# Side-chain replacements in a nanobody designed against RuvC

The target was crossover junction endodeoxyribonuclease RuvC from the Patescibacteria group, possibly a single domain of it: MRNEKTTILGIDPGYGRLGYAILKKTPKKEELLEYSCIENPAGRKYHEKISTITQKIEEIIKKFRPSVLAIEKIYFNKNQKTALQVAEVKGIIIHLALKNKMKIIEYTPLQVKIATCGYGKASKNQMIKMVNLLTDLKKTPKHDDTYDAIALCLTCAARNEHLWTKYSI

The starting binder was a 119-residue nanobody (VHH): QVQLQESGGGLVQSGGSLRLSCAASRNISSFDVMGWYRQAPGNQRELVASIFARGYTYYVDSVKGRFTISRDIAENTVYLQMNSLNPEDTAVYYCKGTNAEGDKEYDYWGKGTQVTVSS

The site was mostly helical, taking in the target's L110 to C117, M130 to L134 and L154 to R159, along with strand residue E30 and nearby loops. The binder reached it with D32 and V33 in CDR1, F52, A53, R54 and Y56 in CDR2, and several CDR3 residues between T98 and E105.

Positions are numbered sequentially along each chain, not by an antibody scheme. Every structure and binding outcome here was computed, and none was measured. Each trial modified the current lead, meaning the best design up to that point.

## Trial 1: D32E

D32E had lower predicted affinity than the current lead, the starting design. Like aspartate, glutamate packed on the target's I114 and formed a salt bridge with R159, and it also reached A115. Elsewhere, binder E105 gained a hydrogen bond to the target's G120 backbone, while binder A100 lost its packing on L110. The longer acid may have fitted less comfortably.

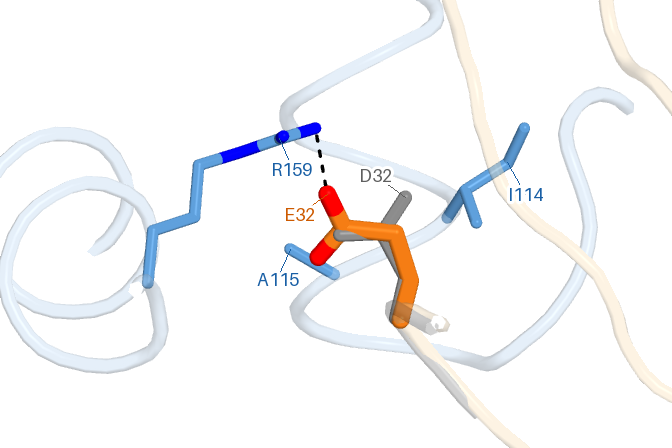
D32E beside target I114, A115 and R159, with the old side chain gray, the new one orange and target residues blue. Dashes in these pictures mark polar contacts in a single prediction; the description keeps to bonds found in a majority of the models.

## Trial 2: Y56L

The short version for Y56L: binding was predicted to be worse. The CDR2 tyrosine had rested on the target's M130 and L134, whereas leucine reached only L134. The smaller side chain probably covered too little of this hydrophobic patch.

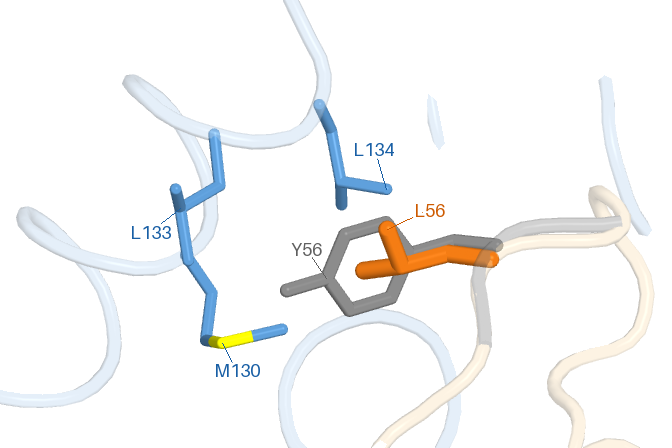
Y56L with target M130, L133 and L134.

## Trial 3: E105Y

In the modelled complex, E105Y was a strongly affinity-reducing change. Tyrosine kept this CDR3 position's packing on the target's I114 and added L110, and binder A100 also reached I114. Those extra contacts did not explain the drop.

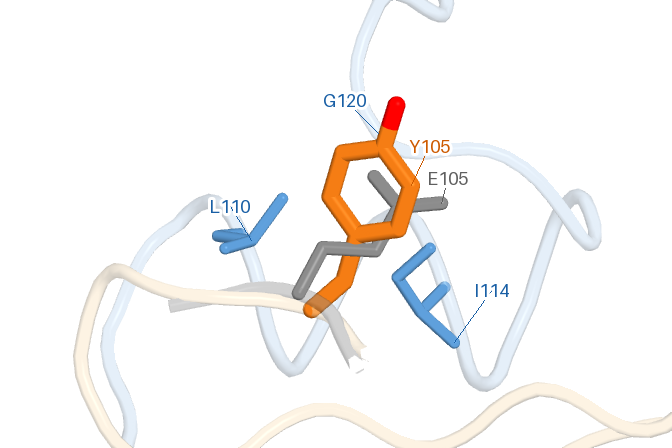
E105Y near target L110, I114 and G120.

## Trial 4: D32G and R54S

The binder bearing D32G and R54S was predicted to engage the target less tightly than the current lead. Glycine lost the salt bridge to the target's R159 and only grazed I114 and A115. Serine packed on the target's L134 but gave up arginine's E30 salt bridge, backbone hydrogen bond and packing on L154 and A158.

Binder F52 gained contact with the target's M130, but CDR3 lost polar links to R159, K166 and Y75. Neither replacement could be blamed separately.

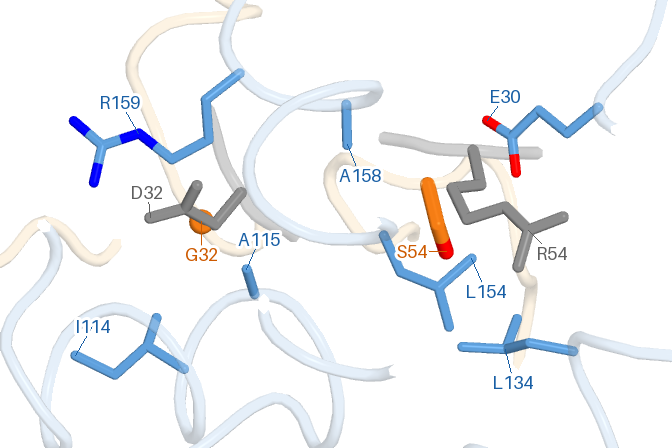
D32G and R54S with target E30, I114, L134, L154, A158 and R159.

## Trial 5: F52Y

In the F52Y variant, the binder's modelled hold on the target was weaker. The CDR2 ring stayed on the target's C117 and G118, reached M130 and gained a hydrogen bond to the C117 backbone. Burying a hydroxyl means stripping away its water, and that bond may not have repaid the cost.

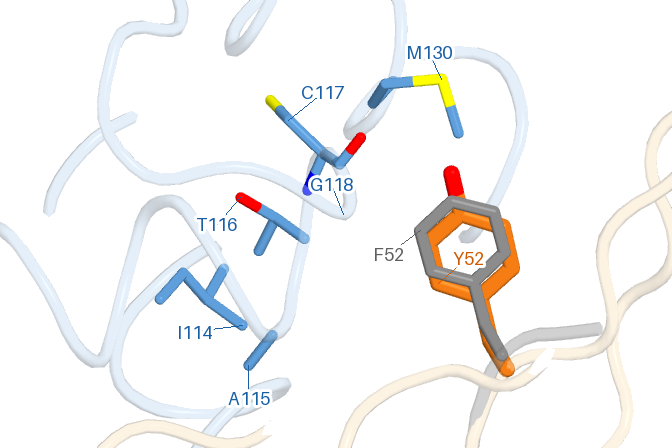
F52Y beside target C117, G118 and M130.

## Trial 6: G102S

G102S roughly matched the current lead in predicted binding. This CDR3 position hydrogen-bonded to the target's T108 through its backbone, which serine did equally well. Neighboring binder E101 lost its salt bridge to the target's K166 at little apparent cost. The lead kept glycine.

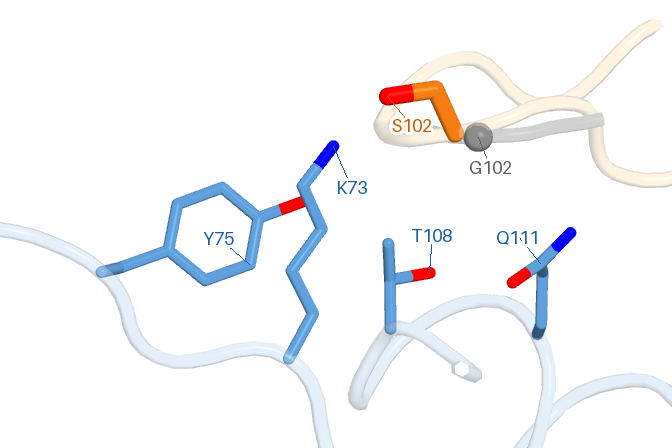
G102S near target K73, Y75, T108 and Q111.

## Trial 7: D103N

For D103N, computed affinity was similar to that of the current lead. Asparagine preserved both the hydrogen bond and the packing with the target's Y75, suggesting that this CDR3 contact did not need a charge. The replacement was not carried forward.

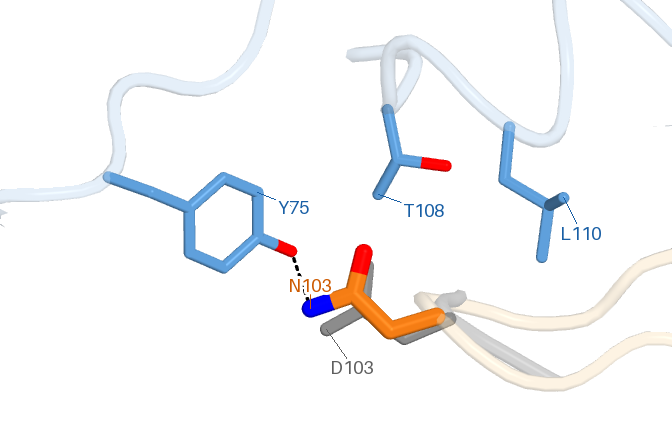
D103N with target Y75, T108 and L110.

## Trial 8: F52W

F52W came out with better predicted binding and became the current lead. Tryptophan kept the target's C117 and G118 and spread onto T116 and M130, so a broader, largely nonpolar surface may have helped. Binder R54 moved its hydrogen bond from the target's L134 backbone to that of L154, and binder T98 lost contact with I114.

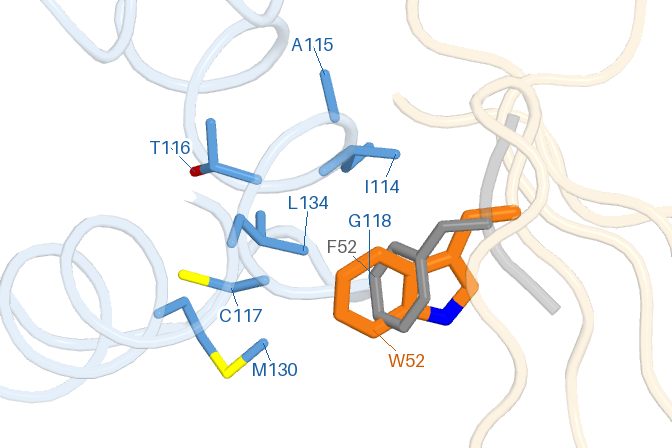
F52W with target T116, C117, G118 and M130.

## Trial 9: Y56D

Y56D was predicted to reduce affinity sharply. In the current lead, tyrosine covered the target's M130, L133 and L134, but aspartate retained only L134. Binder R54 also lost its L134 packing and its hydrogen bond to L154. A short, charged side chain was probably a poor partner for methionine and leucines.

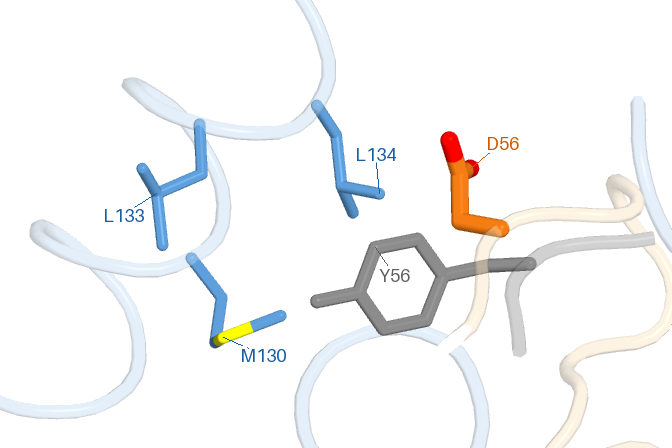
Y56D beside target M130, L133 and L134.

## Trial 10: S30A and E101Y

With S30A and E101Y, the binder was expected to engage the target far less tightly. Binder position 30 in CDR1 was peripheral, brushing the target's H162 before and L163 afterward. Tyrosine at 101 lost the salt bridge to the target's K166 and scarcely met Q111, while binder D103 came off Y75.

A disturbed CDR3 was a plausible cause, although neither replacement was tested alone. The K166 bridge was unlikely to be the whole story, since G102S had lost it with little effect.

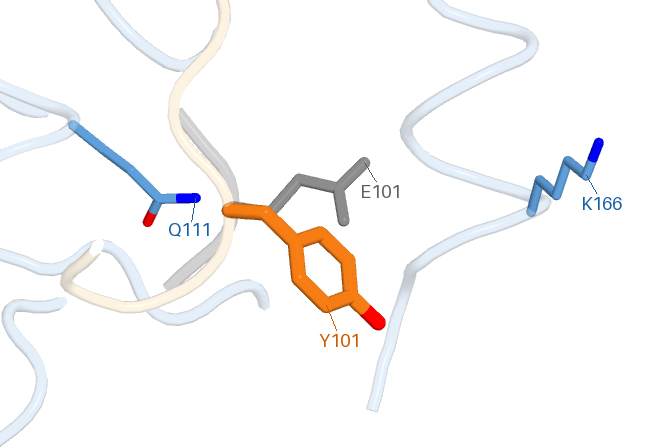
E101Y with target Q111 and K166.

## Trial 11: S29T and R54L

S29T with R54L weakened the binder's predicted hold. Threonine in CDR1 lost serine's faint contact with the target's H162. Leucine packed on the target's E30, L154, A157 and A158, without arginine's salt bridge, hydrogen bond or L134 contact. Binder A100 also lost a backbone hydrogen bond to the target's Q111. The two replacements' contributions could not be separated.

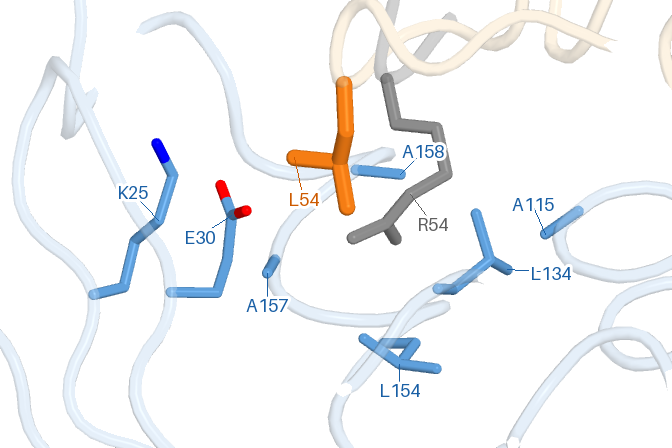
R54L among target E30, L134, L154, A157 and A158.

## Trial 12: D32N

D32N fell far short of the current lead in the predictions. The complex could not be placed reliably, so there were no new contacts to interpret. Asparagine is close to aspartate in size but neutral, which suggested that the charge pairing with the target's R159 mattered.

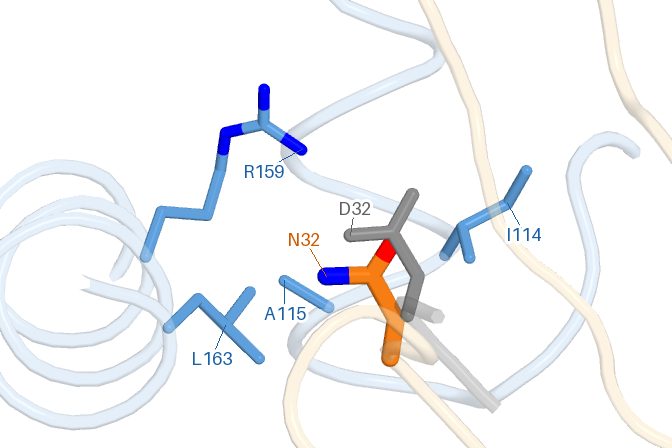
D32N with target I114, A115, R159 and L163.

## Trial 13: D32E and R54T

D32E with R54T had much lower predicted affinity, and the binder shifted on the target. Glutamate kept the salt bridge to the target's R159 and packed on I114, A115 and R159. Threonine retained only L134, losing E30, L154 and A158. D32E had already fared worse alone, and the short side chain at 54 may have added to the loss.

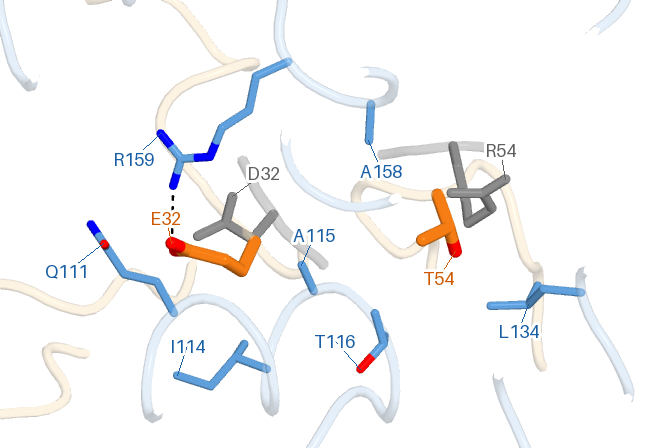
D32E and R54T near target I114, A115, L134, A158 and R159.

## Trial 14: Y56F

The short version for Y56F: much worse predicted binding. Phenylalanine kept the target's M130 and L134 but lost L133, and binder R54 came off L134. No hydrogen bond had been seen for the tyrosine hydroxyl, so the contacts did not fully explain so large a penalty.

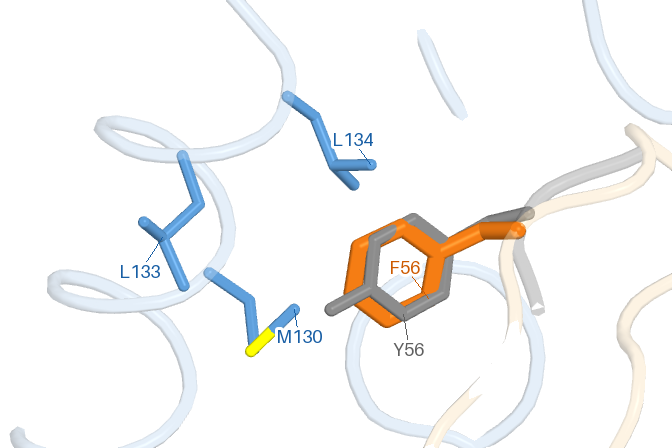
Y56F against target M130, L133 and L134.

## Trial 15: W52I and E105Q

Together, W52I and E105Q were predicted to enhance affinity, and this variant became the current lead. Isoleucine only skimmed the target's I114 to G118, giving up tryptophan's firmer packing. Glutamine stayed on the target's I114, while binder R54 lost A158.

Removing a charge beside I114 may have helped, but the contacts showed no clear gain and neither replacement was isolated.

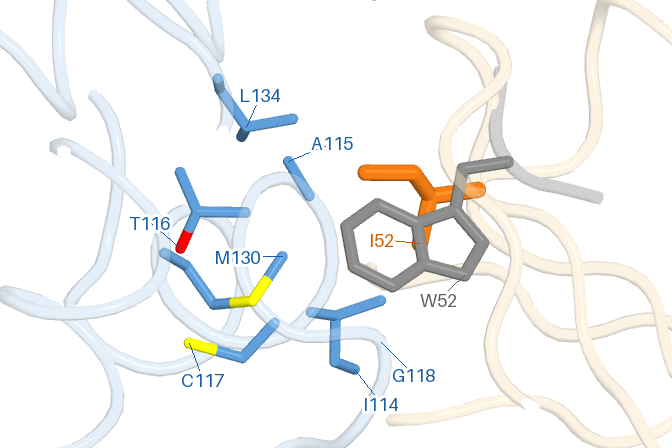
W52I with target I114 to G118, M130 and L134.

## Trial 16: R54T and A100H

The binder carrying R54T and A100H was modelled as engaging far less tightly, and no dependable binding arrangement emerged. Alanine had sat against the target's L110 and Q111, with backbone hydrogen bonds to Q111 and R159. Histidine may have crowded that spot, or threonine may have been too short to replace arginine's contacts.

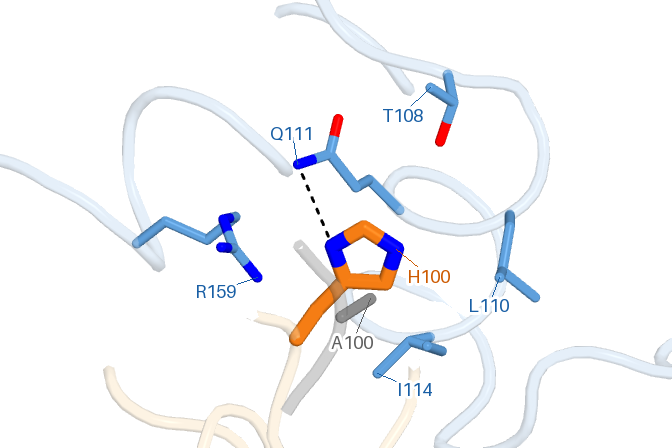
A100H near target L110, Q111, I114 and R159.

## Trial 17: R54L

With R54L alone, the binder's predicted hold was stronger, making this the current lead. Leucine gave up the salt bridge to the target's E30 and the hydrogen bond to L154, but packed on L134, L154 and A158. A nonpolar side chain plausibly suited this hydrophobic cluster.

The same replacement had been part of the poorer variant in trial 11, where it missed L134. That binder also carried S29T, W52 and E105, so context probably mattered.

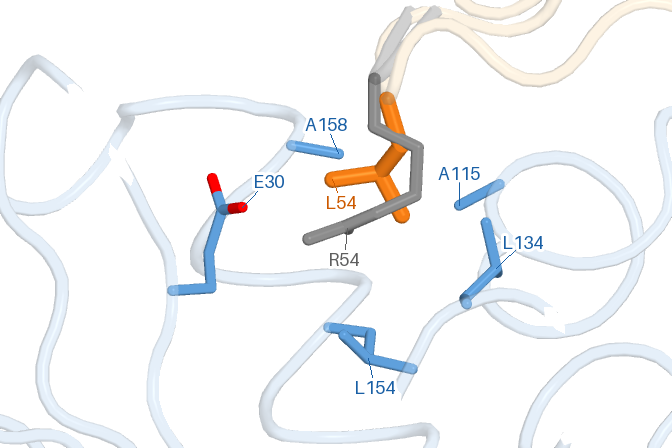
R54L with target E30, L134, L154 and A158.

## Trial 18: I52Y and A100S

I52Y with A100S greatly underperformed the current lead in predicted binding. Isoleucine had by now settled on the target's L134, whereas tyrosine lay on C117, G118 and M130 and hydrogen-bonded to the C117 backbone. Serine added a hydrogen bond to the target's R159 but lost L110 and Q111.

Binder L54 slid off the target's L134 and L154 toward E30 and A157, and binder Y56 lost L133. New hydrogen bonds apparently did not offset the lost packing, though neither replacement could be singled out.

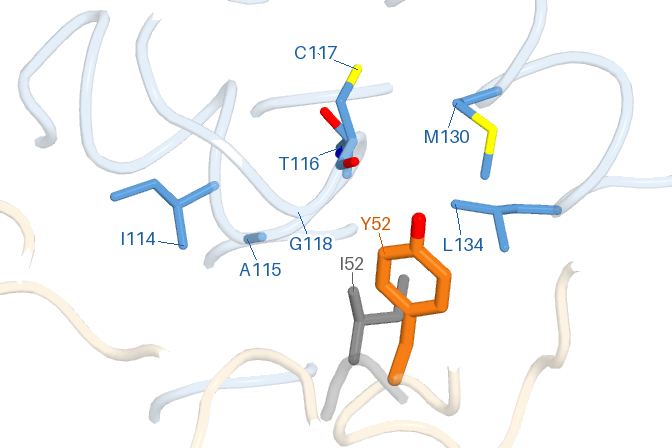
I52Y beside target C117, G118, M130 and L134.

## The final design

The best design came from trial 17 and carried F52I (by way of tryptophan), R54L and E105Q. It had a confidently modelled interface and far better predicted binding than the start.

Its sequence was: QVQLQESGGGLVQSGGSLRLSCAASRNISSFDVMGWYRQAPGNQRELVASIIALGYTYYVDSVKGRFTISRDIAENTVYLQMNSLNPEDTAVYYCKGTNAEGDKQYDYWGKGTQVTVSS

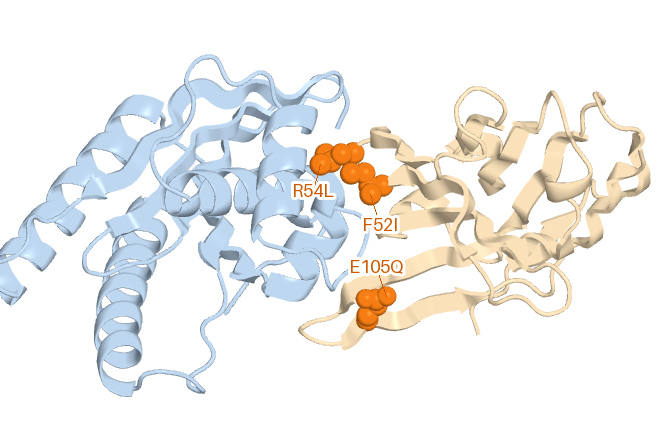
The final complex, with the target pale blue, the binder pale orange and the side chains that differ from the start as orange spheres.

## What this target wants from a binder

The predictions favored hydrophobic coverage from CDR2: I52 on the target's L134, L54 on L134, L154 and A158, and Y56 on M130 and L133. Position 52 also did well with tryptophan, but both variants with tyrosine there fared worse. At 54, leucine could outdo a salt-bridging arginine in the right surroundings, while serine and threonine appeared only in poorer double variants. At 56, leucine, aspartate and even phenylalanine all fell short of tyrosine.

In CDR1, the predictions favored D32 opposite the target's R159, with both its charge and its short length apparently important.

In CDR3, they favored keeping a small A100 against the target's L110 and Q111, and glutamine or glutamate at 105 beside I114, avoiding tyrosine there. Serine at 102 and asparagine at 103 were tolerated. Extra contacts alone were a poor guide, as several variants gained hydrogen bonds or packing and still lost predicted affinity.